# Interface edits in a minibinder against a Sphingomonadales YbjN domain-containing protein

The binder covered a surface formed mainly by β-strands of the target, a YbjN domain-containing protein from Sphingomonadales. Polar side chains there lay beside a tryptophan, acidic residues and a phenylalanine from a nearby helix.

Target sequence: MNVRWLLAALAAGVMAPSVAEAATTVTAIRPDGVAEALTNLGYTAELAKDANGDPLINADIGGWQAALMFYECNEKTHDGCQSLQFVANFTPEKKFTAEDAVKFMRNTRFASVSLTQDQSVTMTWDVVTGKGIDLEVFSNAVDMFRSAMDTLGTEVFK

Starting 89-residue binder: MGVEGFDFSNSTAEISEEDFDAKEWAKAIEKDMGVDAKDVKKGLEKLVKPAKASENGAKHQILIKKDGRRLVVAIRPIPGLTLRVRARQ

Predicted complex (target, then binder):
Amino acid sequence: MNVRWLLAALAAGVMAPSVAEAATTVTAIRPDGVAEALTNLGYTAELAKDANGDPLINADIGGWQAALMFYECNEKTHDGCQSLQFVANFTPEKKFTAEDAVKFMRNTRFASVSLTQDQSVTMTWDVVTGKGIDLEVFSNAVDMFRSAMDTLGTEVFK
Amino acid sequence: MGVEGFDFSNSTAEISEEDFDAKEWAKAIEKDMGVDAKDVKKGLEKLVKPAKASENGAKHQILIKKDGRRLVVAIRPIPGLTLRVRARQ
């Protein structure tokens, strides 16, 4: 097994393939950069605009449909945004109660859950980027949100 | 808009509310994804009201389970009704 032996020998070297070499930043200031970061993680990401003209990314994250909303944007130019919000909306067939939402949030980090007037279940997670956060930090936030969507989707559609 | 032969894996359909026909789209999804059109139609009909009432621009989604298959169907209200369908394991 020469490959495993060679990798073990090279593990003391400078190669850290999944972690060290992607030293870029992610910022809501550049929505195309956010979409690219999602695509590089293997997710589908489509840059669009919301009803106000602000950037929005439609995303398929782990088989769930989500969006990244952009906030603190210039009111006239709809750019220079400072924060992101991950959003996922689930439409339950069985009633999903406020108690169910609280129970989920007690057992799940990095997810806020609310119920709409039409009884949809909305999960959100906000990330302040300002001028930029490390790509690895952003990637971890996406992974956490994906995991939370899997758990919530399982509970909503059980 | 023509729904026949639509490839949901690579595209989304943008449909005006007046042109949205849950039965027609359910048949197209059944043909492409292999999930019973009756179950798909029920899911689409449940999504329309929440999607139209949405306070955010994210799609509203429902999980359809039938015959060992799991399908996420999602609708976005802006612009119009943007339909997305994804198989789920």
């Amino acid at each position: 097994m020469n490959v495993r032996w060679l990798l073990a020998a090279l593990a003391a070297g400078v190669m850290a393939p999944s972690v060290a070499e992607a030293a870029t930043t992610v910022t809501a200031i550049r929505p195309d950069g956010v979409a690219e970061a999602l695509t590089n993680l293997g997710y589908t990401a489509e840059l669009a605009k919301d009803a106000n003209g602000d950037p929005l990314i439609n995303a398929d994250i782990g088989g769930w449909q989500a969006a990244l909303m952009f906030y603190e944007c210039n009111e006239k130019t709809h750019d220079g945004c400072q924060s992101l919000q991950f959003v996922a909306n689930f439409t339950p067939e069985k009633k999903f109660t406020a108690e169910d939402a609280v129970k989920f949030m007690r057992n799940t980090r990095f997810a806020s859950v609310s119920l709409t007037q039409d009884q949809s279940v909305t999960m959100t997670w906000d990330v302040v980027t300002g001028k930029g956060i490390d790509l690895e930090v952003f990637s971890n936030a996406v992974d956490m949100f994906r995991s939370a969507m899997d758990t919530l989707g399982t509970e909503v559609f059980k | 808009m023509g729904v026949e032969g639509f490839d949901f894996s690579n595209s989304t359909a943008e449909i005006s509310e007046e042109d949205f026909d849950a039965k027609e789209w359910a048949k197209a999804i059944e043909k492409d994804m292999g999930v019973d059109a009756k179950d798909v139609k029920k899911g689409l009909e449940k999504l329309v009201k929440p999607a139209k009432a949405s306070e955010n621009g994210a799609k509203h989604q429902i999980l359809i389970k039938k015959d060992g298959r799991r399908l996420v169907v999602a609708i976005r209200p802006i612009p119009g009704l943007t339909l997305r369908v994804r198989a789920r394991q």

All structures and effects described here came from prediction, and none was measured. Each design was made from, and compared with, the best one so far, called the parent. Residues belong to the binder unless marked as the target's.

## L63→F and R88→Y

L63, in strand 2, rested against target F157. R88, in strand 4, lay on target W64, formed a salt bridge with target D150 and hydrogen-bonded to the backbone of target G62. The design ranked far worse and could not be placed reliably on the target. Lost charge or added bulk may have been responsible, but the edits were not separated.

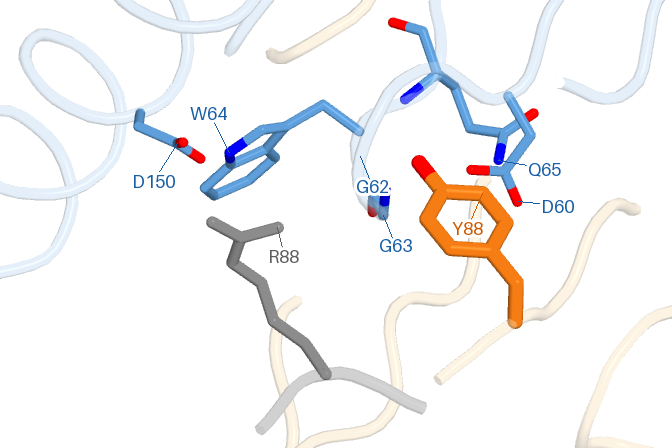
R88→Y overlaid on the parent's pose near target G62, W64 and D150, with the old side chain gray, the new one orange and target residues blue. These views use one predicted model apiece and draw its polar contacts as dashes; only those that persist from model to model count as bonds in the text.

## H60→F

In strand 2, H60 leaned on target N89 and hydrogen-bonded to target N89 and S120. Predicted affinity decreased sharply with phenylalanine. No dependable pose emerged, plausibly because the new ring lacked the nitrogens that made those bonds.

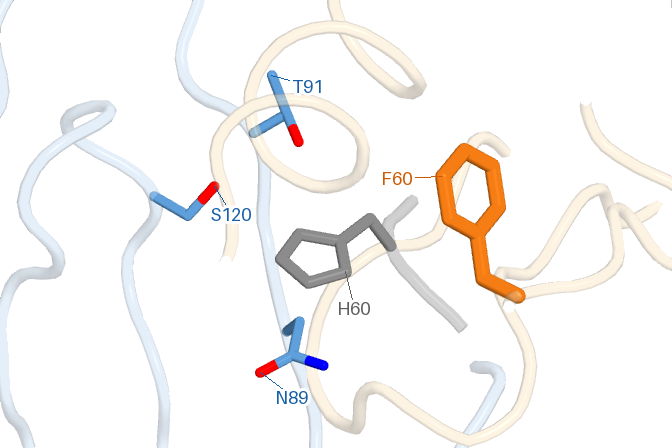
H60→F superimposed on the parent's pose beside target N89, T91 and S120.

## N56→H and G57→P

Loop residue N56 touched target V87 and hydrogen-bonded to target N89, while G57 grazed target L56 and M69. Together the edits were predicted to impair binding severely, leaving the binder's position uncertain. Proline may have restricted the loop, or histidine may have fitted poorly.

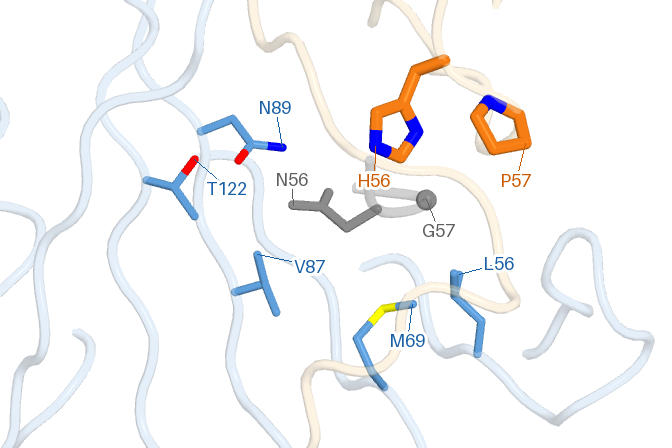
N56→H and G57→P on the parent's pose near target L56, M69, V87 and N89.

## Q61→T

Q61, in strand 2, nestled against target W64, Q65 and F90. Its side chain hydrogen-bonded to the backbone of target Q65 and N89, and its own backbone paired with target N89 and T91. By the model, the threonine design was much less likely to bind. Its contacts were unresolved, but threonine was probably too short to replace glutamine's bonds.

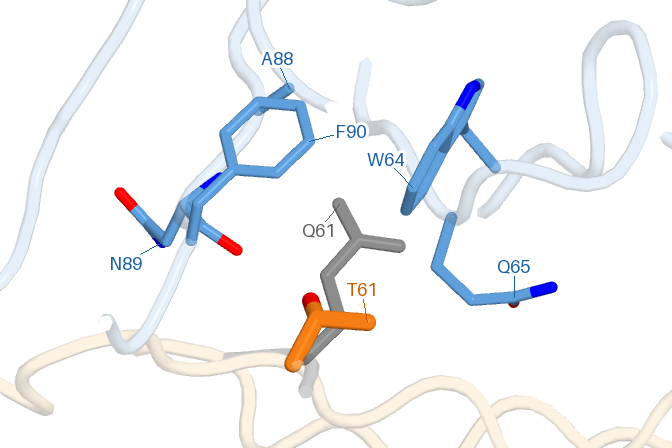
Q61→T laid onto the parent's pose among target W64, Q65, N89 and F90.

## H60→Y

Tyrosine replaced the histidine that bridged target N89 and S120. This edit was predicted to be highly damaging and gave no trustworthy complex. Although tyrosine can form hydrogen bonds, its hydroxyl probably lay too far out to substitute for histidine's nitrogens.

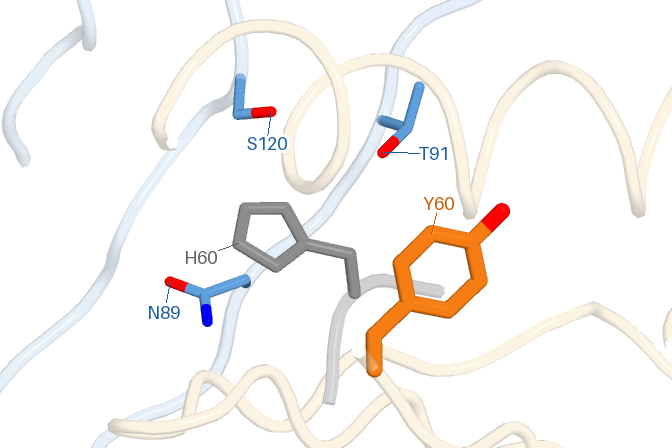
H60→Y overlaid on the parent's pose with target N89, T91 and S120.

## A58→N

Loop residue A58 sat against target V87, with its backbone hydrogen-bonded to target N89. The design ranked far worse than the parent, and its placement was unclear. A larger, polar side chain may have suited the nonpolar valine poorly.

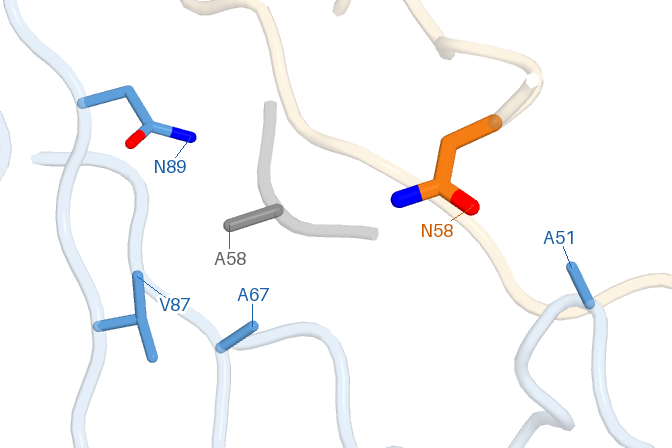
A58→N on the parent's pose near target A67, V87 and N89.

## H60→N and I62→F

H60 bonded to target N89 and S120, and I62, on the same strand, contacted target E93 and F157. The pair caused a large decrease in predicted affinity. Both new residues only brushed the target. A51 gained contact with target D118, but K46 lost its salt bridge to target E93, K59 its backbone bond to target N89, and R84 its contact with target Q65. The interface appeared to have loosened broadly, through either edit or both.

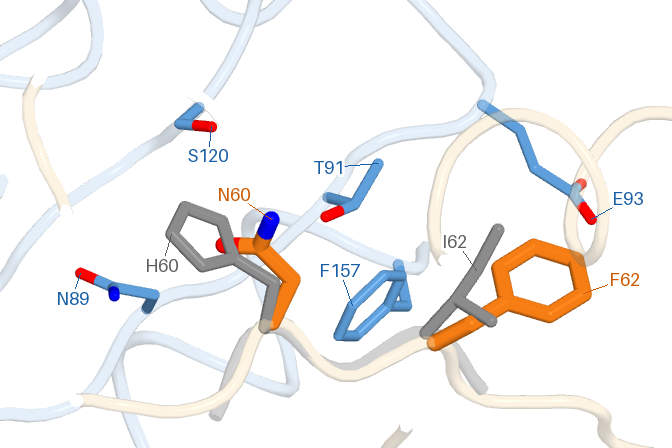
H60→N and I62→F with target N89, T91, E93, S120 and F157.

## K65→R and R76→M

K65, in strand 2, hydrogen-bonded to the backbone of target F157, whereas R76, in strand 3, skimmed target K49, L56 and N58. The combination was predicted to be very damaging. Without a reliable pose, the contacts could not explain why or implicate one edit.

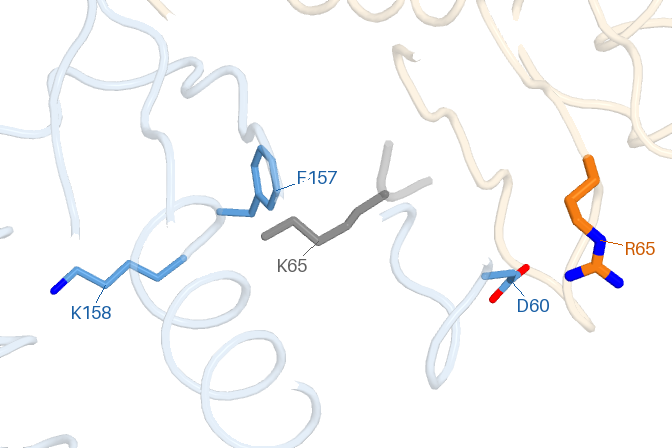
K65→R superimposed on the parent's pose near target D60, F157 and K158.

## Q61→I

Isoleucine replaced the glutamine that lay against target W64, Q65 and F90 and bonded to the target backbone. Predicted affinity decreased steeply, and no convincing arrangement was found. Like threonine, isoleucine branches near the backbone and has no amide, suggesting that this site needed both reach and a polar tip.

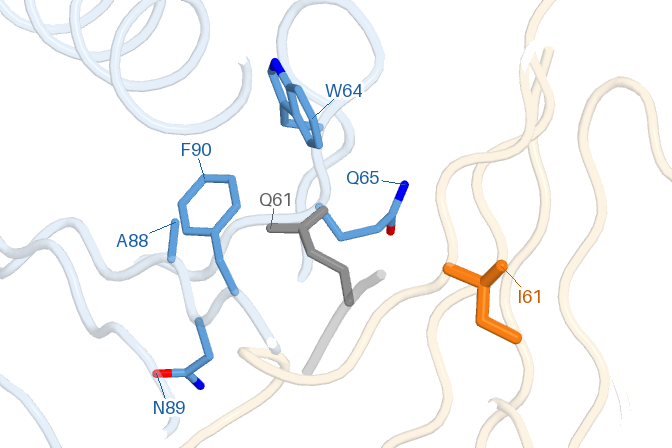
Q61→I on the parent's pose among target W64, Q65, N89 and F90.

## K59→F

Loop residue K59 touched target Q65 and hydrogen-bonded through its backbone to target N89. The design ranked better and became the parent. F59 kept both interactions and also reached target N58, so its flat ring probably covered this patch more fully. Elsewhere, N56 met target M69, and R84 gained a salt bridge to target E46 and a hydrogen bond to target Q65. N56 and A58 lost their bonds to target N89, and A58 left target V87.

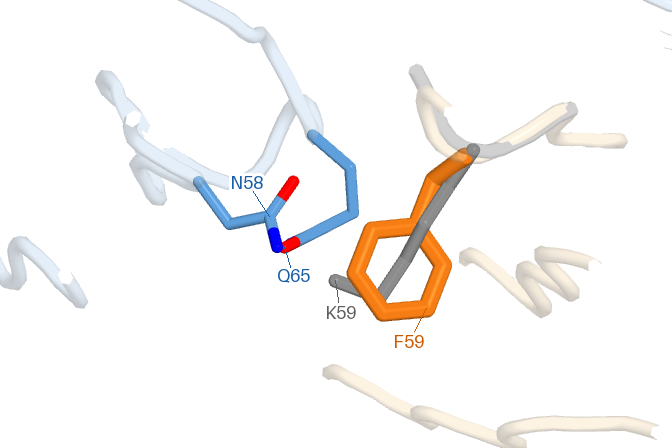
K59→F beside target N58 and Q65.

## H60→Q and L63→F

In the new parent, H60 still bonded to target N89 and S120, and L63 contacted target W64 and F157. These edits were predicted to impair binding greatly. Q60 took up the contacts previously made by Q61, suggesting that the strand had slipped by one residue. F63 found no consistent partner, and K65 lost its bond to target F157. Neither edit was tested alone.

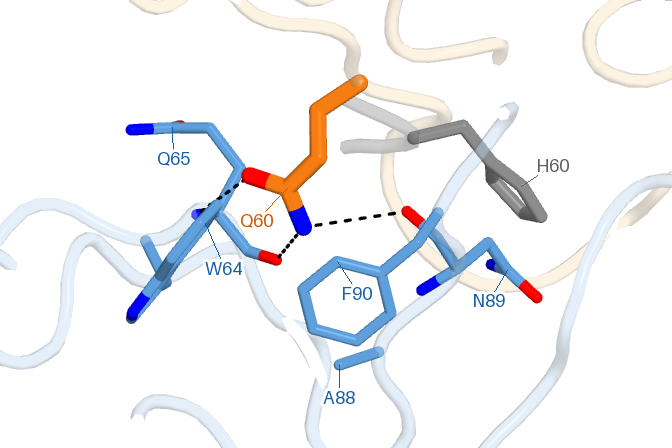
H60→Q near target W64, Q65, N89 and F90, with the parent laid onto the new pose.

## L47→H

L47, in helix 2, rested on target T91. The model made the histidine design far less likely to bind. H47 hydrogen-bonded to target T91, I62 shifted from target E93 to target T91, R88 met target G63, and N56 left target M69. The new bond may not have repaid the cost of shielding a polar ring from water.

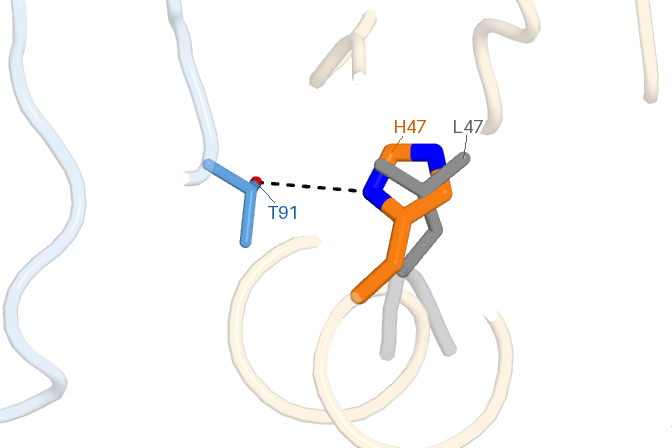
L47→H beside target T91.

## A53→S

A53, in helix 2, made only glancing contact with target D118. Serine was predicted to be tolerated, ranking about level with the parent, and was not kept. It hydrogen-bonded to target D118, perhaps merely replacing bonds to water.

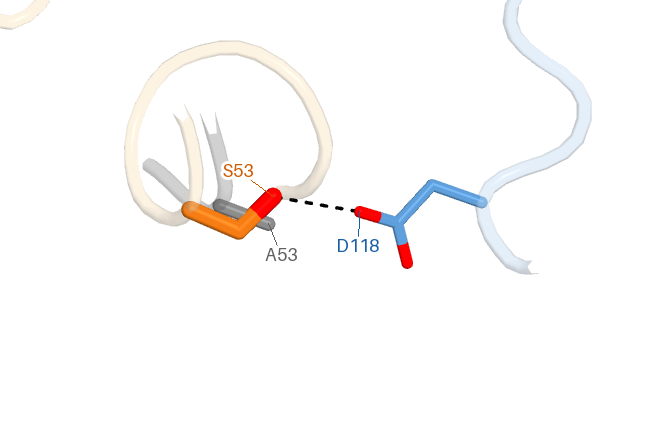
A53→S beside target D118.

## P50→A and A53→M

Both helix 2 residues faced target D118, which P50 touched firmly and A53 lightly. Predicted affinity increased, and both edits were carried forward. M53 lay against target D118, while A50 only grazed target T91, D118 and S120. I62 moved from target E93 to target T91, and R88 reached target G63. Methionine's length or a more regular helix without proline could explain the gain.

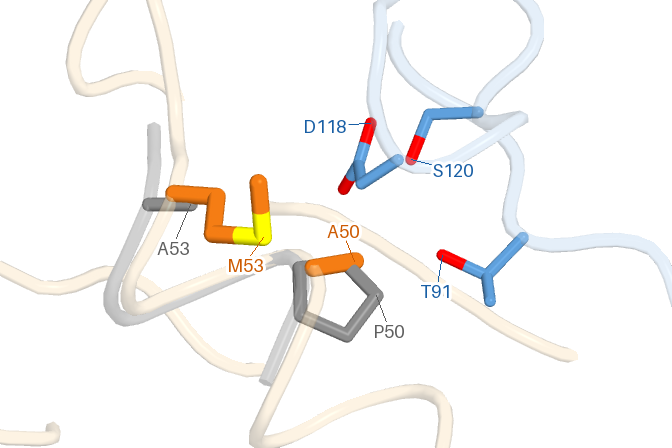
P50→A and A53→M with target T91, D118 and S120.

## G43→K

G43, in helix 2, hydrogen-bonded through its backbone to target E93. Lysine was predicted to improve binding, making this design the parent. K43 lay along target E93 and formed a salt bridge with it, so charge pairing probably helped, perhaps alongside a steadier helix. R86 gained contact with target Q65 and R88 a salt bridge to target D60. N56, I78 and R88 lost contact with target M69, A51 and W64, respectively.

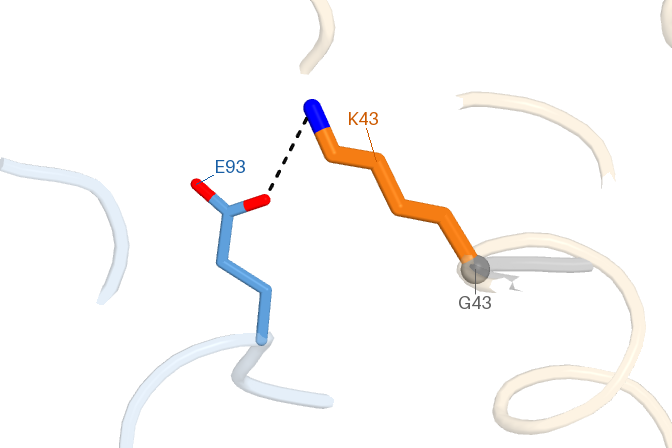
G43→K beside target E93.

## A50→G

In this parent, A50 had settled against target T91. The glycine design ranked worse and was dropped. G50 made only faint contact with target D118 and S120. Removing the methyl group probably cost both packing and helix stability.

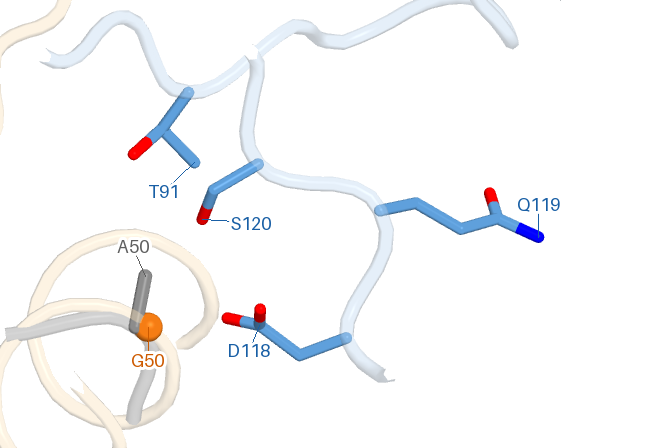
A50→G with target T91, D118, Q119 and S120.

## The design with G43→K, P50→A, A53→M and K59→F

This design was the best overall, ranking far better than the start, with a confidently predicted interface.

Final sequence: MGVEGFDFSNSTAEISEEDFDAKEWAKAIEKDMGVDAKDVKKKLEKLVKAAKMSENGAFHQILIKKDGRRLVVAIRPIPGLTLRVRARQ

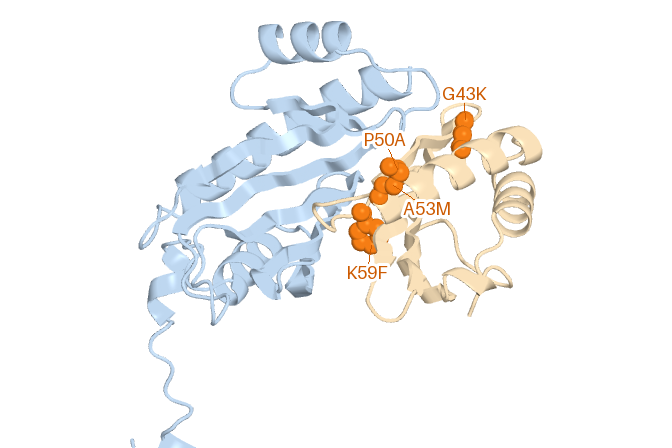
The whole final complex, with the target pale blue, the binder pale orange and side chains that differ from the start as orange spheres.

The predictions favored a binder whose strand 2 paired with the backbone of target N89 and T91. Glutamine at 61 supplied a long side chain bonding to the target backbone, and histidine at 60 bridged target N89 and S120. Nearby, the preferred residues were an aromatic at 59, over target N58 and Q65, and a small alanine at 58. L63 and V72 covered target W64, and R84, R86 and R88 paired with target E46 and D60, although none was tested individually.

In helix 2, the predictions favored a positive charge at 43 facing target E93, nonpolar leucine over histidine at 47, and alanine at 50 together with methionine at 53. They argued against glycine at 50, larger rings at 60 and short, branched side chains at 61. Every design that replaced H60 or Q61 ranked far worse.